# Side-chain changes in a minibinder against a bacterial CheW-like protein

The binder covers a surface of a bacterial CheW-like domain-containing protein where strands, loops and a helix near the C terminus come together. This surface carries both nonpolar and charged side chains. The 68-residue minibinder meets it mainly through its first two helices and the loop between them.

Target sequence: MPRAVICLHGGNRYAIPLSAVRRVTEMSYVSRVPRAPPSLLGIMNTQGRVACLVDLGPLVGLKARPARPEGKVVMLQRARGEVGIYVSEVAGIADLPAEARDLPERQGAAHAQVDSAEGPVKLIDPEQLQRAIDNLVEA

Starting binder sequence: DKVELKIRVKNKDDKERVLRFLASLLIKSSDEELLKQAADLFEIVKKTEVNKPYDVIIKVPKKDLKNQ

The two are predicted to dock like this:
Amino acid sequence: MPRAVICLHGGNRYAIPLSAVRRVTEMSYVSRVPRAPPSLLGIMNTQGRVACLVDLGPLVGLKARPARPEGKVVMLQRARGEVGIYVSEVAGIADLPAEARDLPERQGAAHAQVDSAEGPVKLIDPEQLQRAIDNLVEA
Amino acid sequence: DKVELKIRVKNKDDKERVLRFLASLLIKSSDEELLKQAADLFEIVKKTEVNKPYDVIIKVPKKDLKNQ
């Protein structure tokens, strides 16, 4: 049973598989990239390391919104670059229920849903998430 | 197997293009030296007002310059 980081964003709960997560960090100062795609919030410097900060919203079919300093950054395991996913809140780590149902329409990297005591949780496909991130700079 | 790029910044549009180029390297490259260069240059270019033309010099592996 895979474990996941449970994130709150845009009024929804999302599960990012723990195997795709390097760590969760706090927001720090973000330098904007001019005329970048809406999901690319900018460049964030954390402890001398630089990461691209990407809003989860557009990657799961939501509108981009300004990042808030109270948000969290889910740093991804990647072979390339340093990329963090901005979310409004991280609720914690949880085991995913066995039964999931496919979403009737794909919502970007969100492909399925499970029920939980706190409400429905949308499951993030880590390969689709990483592909969407890589495509941000090709258009 | 690296190419030295000399990118002239003459105006605000050039500055913005360079910043987007540097951000693309930060997302896509696995070369640690390039990532460090790109990060440092991003902050320098962002803070530099374009009052007169200047050059941005960066060494980039050829694989990071090709479109697929």

All structures and effects on binding come from computation, and none has been measured. Each trial modifies the best design so far and is compared with it. Target residues are identified as such, and all others belong to the binder.

## 1. Phe42 to Leu and Lys46 to Gln

In the second helix, Phe42 rests against target Ser31, Val33 and Ile43, while Lys46 hydrogen-bonds to the backbone of target Arg32. Changing them to Leu and Gln is predicted to be very harmful. No reliable binding pose emerges. Losing the ring may matter, but the two effects cannot be separated.

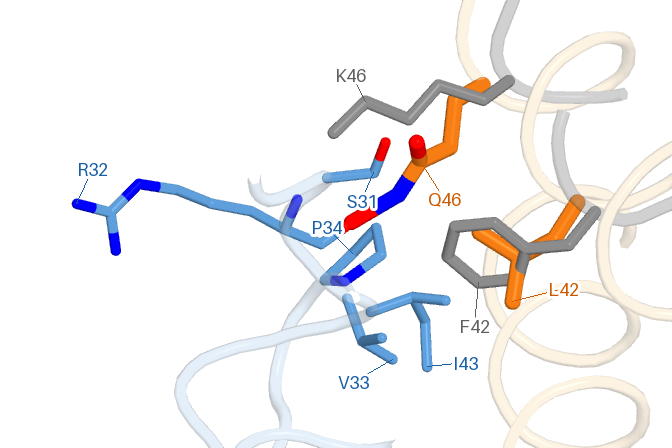
Phe42 to Leu and Lys46 to Gln, with old side chains in gray, new ones in orange, and target residues including Arg32, Val33 and Ile43 in blue. The close-ups each come from a single predicted structure, whose polar contacts are dashed; the discussion ignores those that don't recur across predictions.

## 2. Leu19 to Lys and Lys46 to Phe

Leu19, in the first helix, touches target Pro34, close to the backbone bonded by Lys46. With Lys and Phe in their places, the design is a poorer predicted binder. Its placement on the target is uncertain, and either the lost nonpolar contact or the lost hydrogen-bond donor could be responsible.

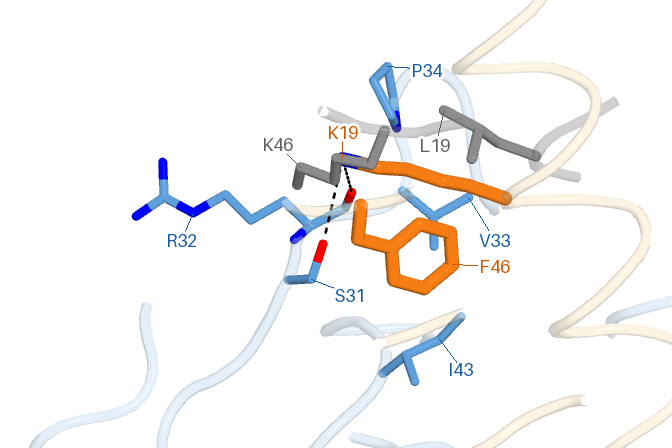
Leu19 to Lys and Lys46 to Phe, beside target Arg32 and Pro34.

## 3. Glu16 to Asp and Asn67 to Tyr

Glu16, in the first helix, touches target Pro34 and forms a salt bridge with target Arg35. Asn67, in the third, has no lasting target contact. Together the changes are predicted to strengthen binding, and both are carried forward. Asp16 keeps the proline contact without the salt bridge, and Tyr67 only grazes target Arg80. These contacts do not explain the gain.

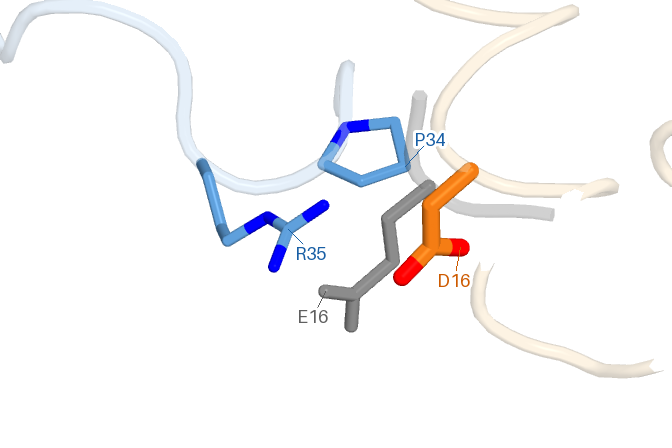
Glu16 to Asp, with target Pro34 and Arg35.

## 4. Lys28 to Leu

At the end of the first helix, Lys28 touches target Val137, hydrogen-bonds to the backbone of target Asp134 and forms a salt bridge with target Glu138. Predicted affinity is higher with Leu, which is retained. Leu28 lies against all three residues, suggesting that nonpolar packing on this target helix is worth more than polar bonds that compete with water.

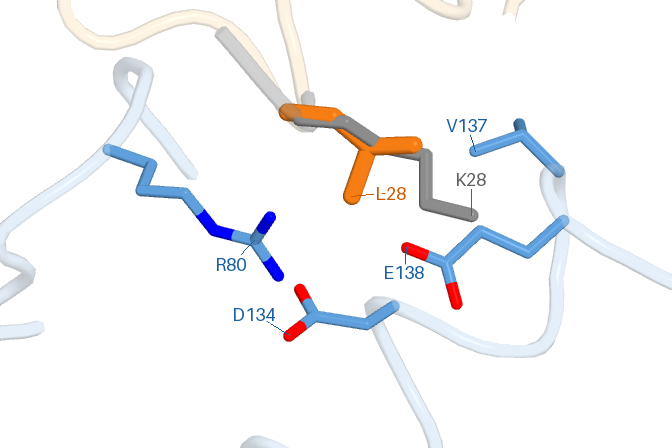
Lys28 to Leu, near target Asp134, Val137 and Glu138.

## 5. Leu35 to Arg

Leu35, in the second helix, sits against Gly81 in a target loop. Arg here is predicted to weaken binding. It still reaches the glycine, but Leu28 loses contact with target Glu138. A positive charge may be unwelcome near target Arg80.

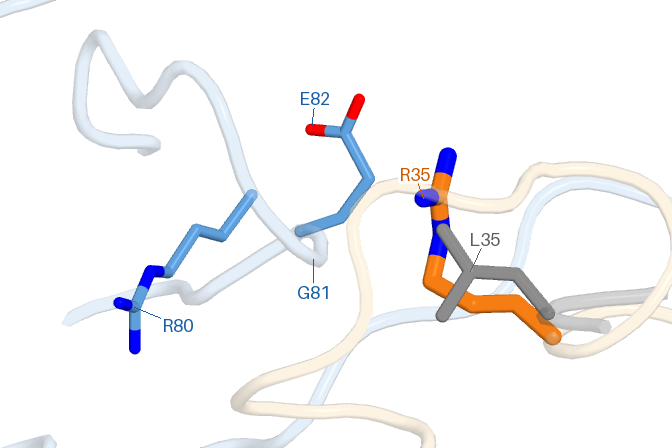
Leu35 to Arg, alongside target Arg80, Gly81 and Glu82.

## 6. Ser30 to Gly

Ser30, in the connecting loop, only brushes target Ala79 and Arg80. The Gly variant is predicted to bind more weakly. Its contacts are the same, so the cost may come from a more flexible loop.

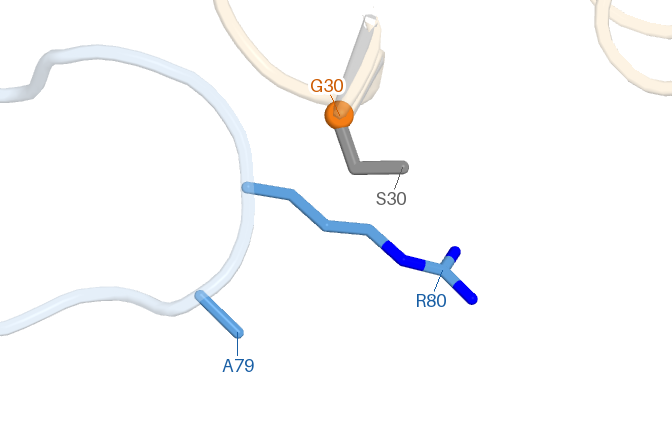
Ser30 to Gly, with target Ala79 and Arg80.

## 7. Leu26 to His

Leu26, in the first helix, meets the target strand residues Ile43 and Val50 and shares a backbone hydrogen bond with target Glu82. The change is predicted to be harmful. His26 keeps that bond and the valine contact but leaves target Ile43. Arg20 and Ala23 gain contacts, while Ile27 and Leu28 lose some. The polar ring probably suits this nonpolar patch poorly and shifts the helix.

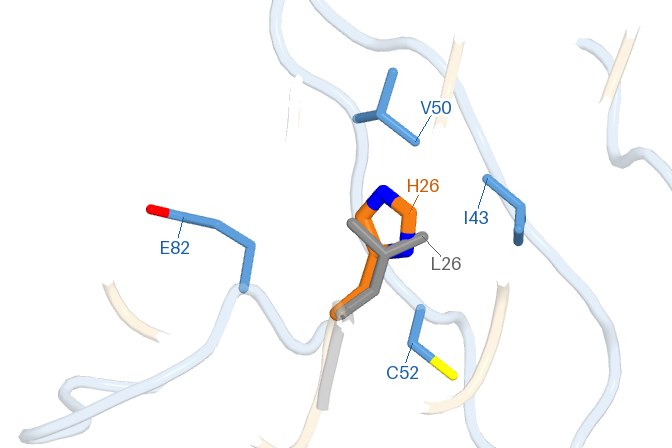
Leu26 to His, among target Ile43, Val50 and Glu82.

## 8. Glu43 to Phe

The binder's Glu43, in the second helix, hydrogen-bonds to target Ser31. Phe makes a better predicted binder and is carried forward. The ring gives up the hydrogen bond and covers target Ile43 and Val50, while Leu26 loses its contact with the valine. Burying these nonpolar strand residues likely outweighs both losses.

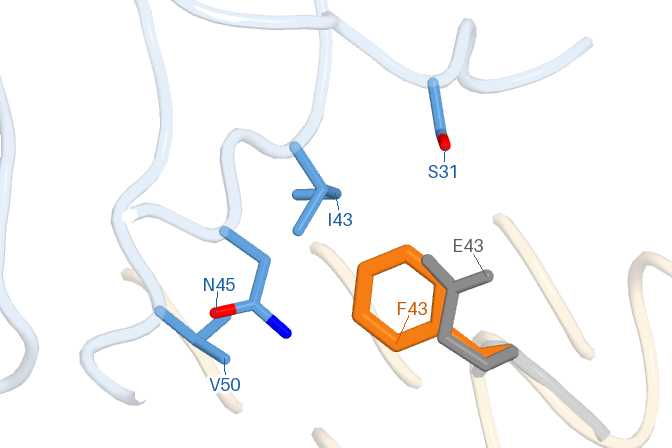
Glu43 to Phe, with target Ser31, Ile43 and Val50.

## 9. Ala23 to Val

Ala23, in the first helix, touches target Val33. Val is predicted to be harmless but no better, so Ala stays. Val23 also reaches target Ile43, but Leu26 loses that contact and Ile27 parts from target Leu40. The gain and losses may cancel.

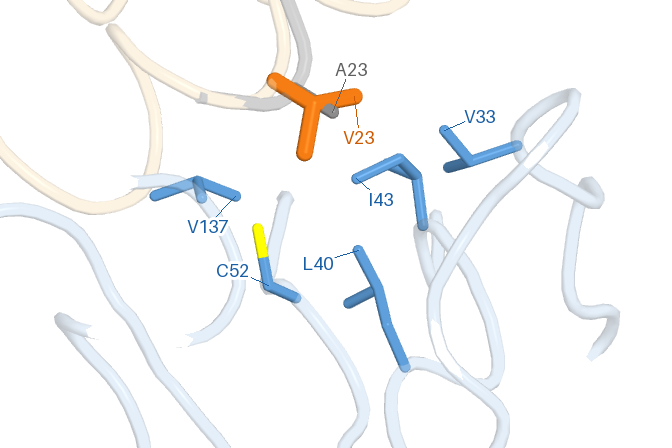
Ala23 to Val, near target Val33, Leu40 and Ile43.

## 10. Ile27 to Trp

Ile27, in the first helix, nestles among target Leu40, Cys52 and Val137, and its backbone hydrogen-bonds to target Arg78. With Trp, predicted affinity is far lower. The indole adds contacts with target Val54, Ile133 and Leu136, but the hydrogen bond disappears, and Ser24, Leu28 and Leu35 lose contacts. Its bulk probably pushes neighboring residues off the target.

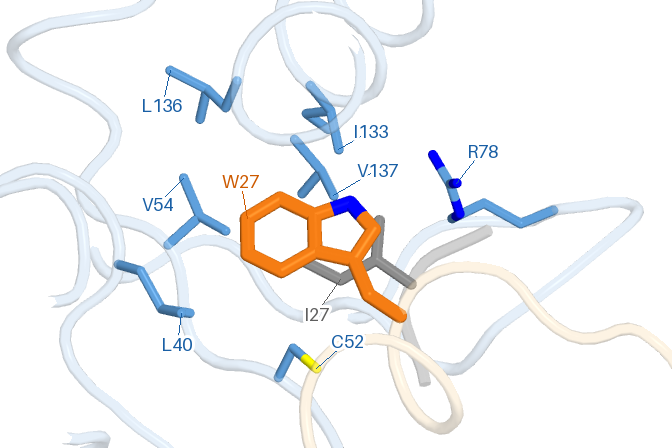
Ile27 to Trp, among target Leu40, Cys52, Arg78 and Val137.

## 11. Leu26 to Ile

In the best design so far, Leu26 contacts target Ile43. Its isomer Ile is predicted to weaken binding greatly. Ile26 keeps that contact and regains target Val50 and the backbone bond to target Glu82, while Leu28 loses target Glu138. The contacts do not explain so large a drop, though branching near the backbone may fit this helical position poorly.

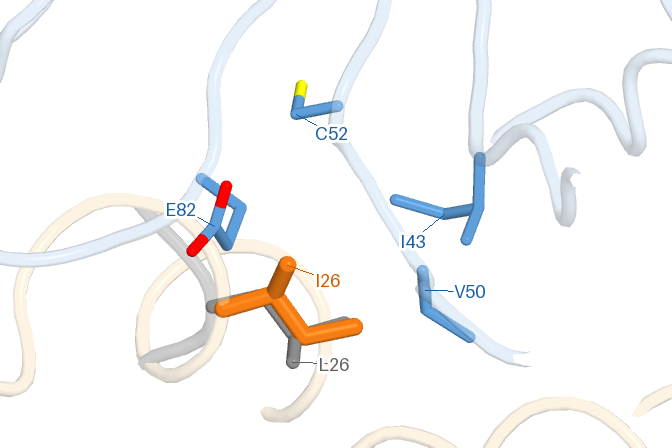
Leu26 to Ile, beside target Ile43, Val50 and Glu82.

## 12. Phe43 to Val

The binder's Phe43 covers target Ile43 and Val50. Replacing it with Val gives a poorer predicted binder. Val43 makes no persistent target contact, suggesting that this position needs reach as well as nonpolar character.

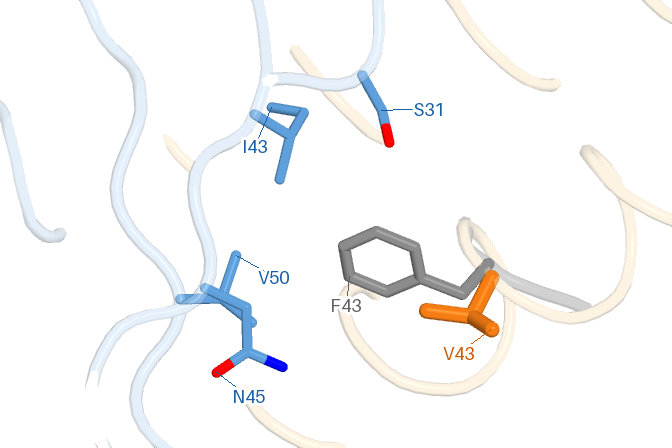
Phe43 to Val, with target Ile43 and Val50.

## 13. Phe42 to Met

Phe42 now lies against target Val33 and Ile43. The Met variant is predicted to bind much more weakly. Met42 holds only the isoleucine contact, although Lys46 gains one with target Ser31. A flexible chain apparently cannot span this patch as the broad ring does.

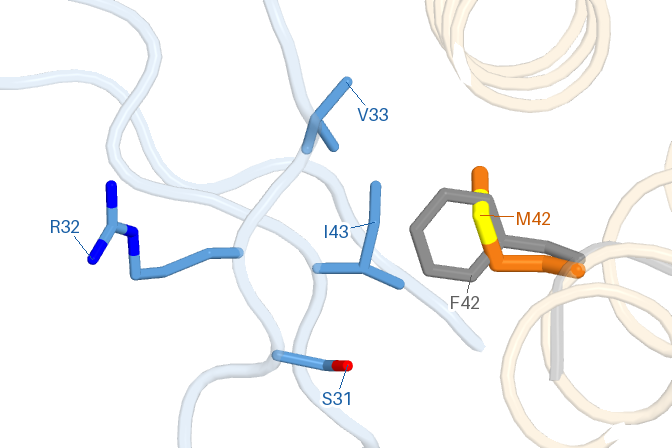
Phe42 to Met, near target Ser31, Val33 and Ile43.

## 14. Ser24 to Phe and Ile27 to Lys

Ser24 and Ile27 both touch target Val137 from the first helix, and Ile27 also meets target Leu40 and Cys52. Predicted affinity is much lower after the paired change. The binder cannot be placed with confidence. Burying a charge or crowding the target helix with a ring could each contribute.

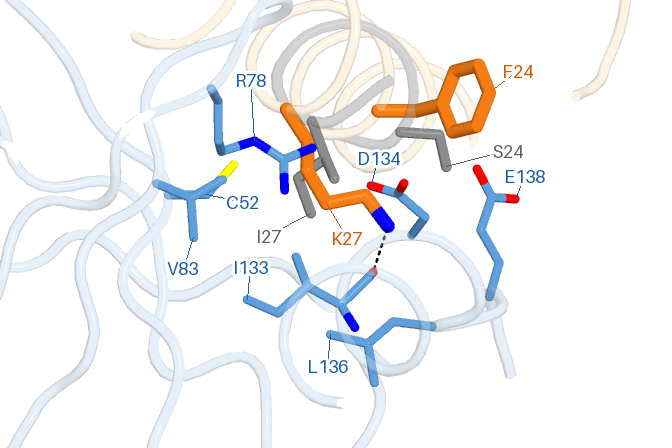
Ser24 to Phe and Ile27 to Lys, with target Cys52, Arg78, Ile133 and Leu136.

## 15. Ala39 to Leu

Ala39, in the second helix, contacts target Val50. Enlarging it to Leu is predicted to be harmful. Leu39 finds no new partner, and Leu26 loses target Ile43, so the extra bulk may hold the binder away from the strands.

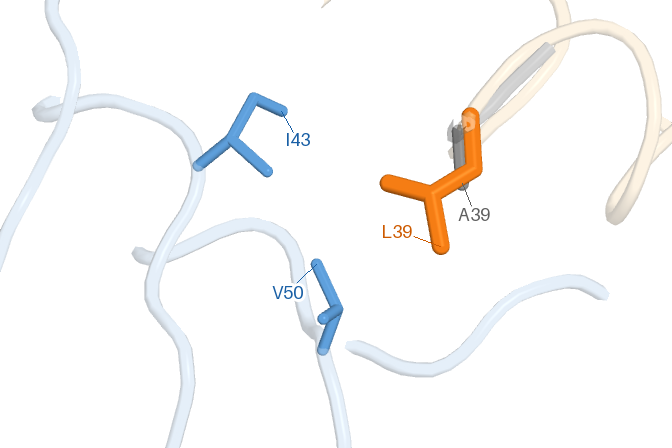
Ala39 to Leu, beside target Ile43 and Val50.

## 16. Leu28 to Lys and Phe43 to Lys

Leu28 rests on target Asp134, Val137 and Glu138, and Phe43 on target Ile43 and Val50. Lysine at both positions is predicted to weaken binding sharply. Lys28 touches only target Val137, and Lys43 has no stable partner. Arg20 gains a hydrogen bond to the backbone of target Pro34 but approaches the like charge of target Arg35. Lost nonpolar packing is the likely cause, though each change's share is unknown.

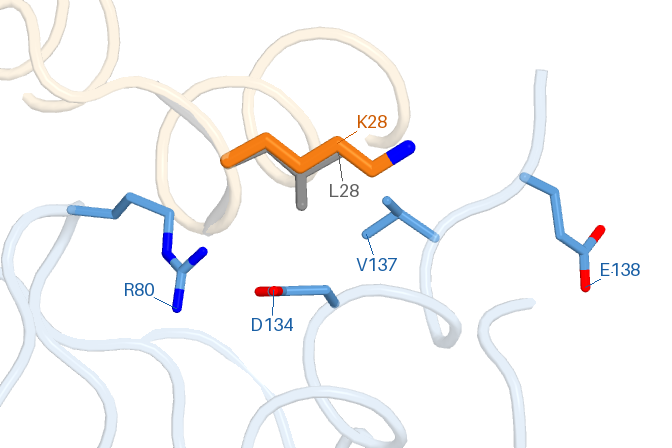
Leu28 to Lys, with target Asp134, Val137 and Glu138.

## The final design and what the target favors

The best design overall comes from trial 8 and carries Glu16 to Asp, Lys28 to Leu, Glu43 to Phe and Asn67 to Tyr. It is predicted to bind far more tightly than the starting design, and its interface is modelled with confidence.

Final binder sequence: DKVELKIRVKNKDDKDRVLRFLASLLILSSDEELLKQAADLFFIVKKTEVNKPYDVIIKVPKKDLKYQ

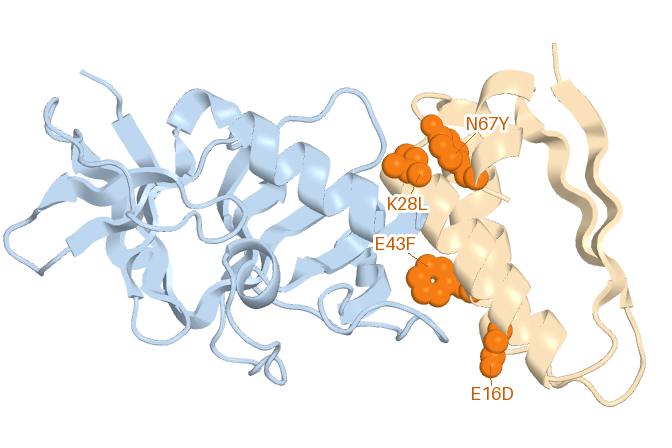
The final complex, with the target in pale blue, the binder in pale orange and the side chains that differ from the start as orange spheres.

The predictions favor closely fitted nonpolar side chains on two binder helices. On the first, Leu26 meets target Ile43, Ile27 fits among target Leu40, Cys52 and Val137, and Leu28 lies along the target helix. On the second, aromatic rings at positions 42 and 43 cover target Val33, Ile43 and Val50. Position 39 favors Ala over Leu, while position 23 accepts Ala or Val.

Polar contacts surround this core, including a salt bridge from Asp13 to target Arg35 and hydrogen bonds from Ser29 and Lys46 to the target backbone, though none is tested alone. The predictions argue against charges in the core, Trp at 27, His or Ile at 26, smaller replacements for either Phe, Gly at 30 and Arg at binder position 35. Extra contacts appear to bring little when they cost neighboring residues their own.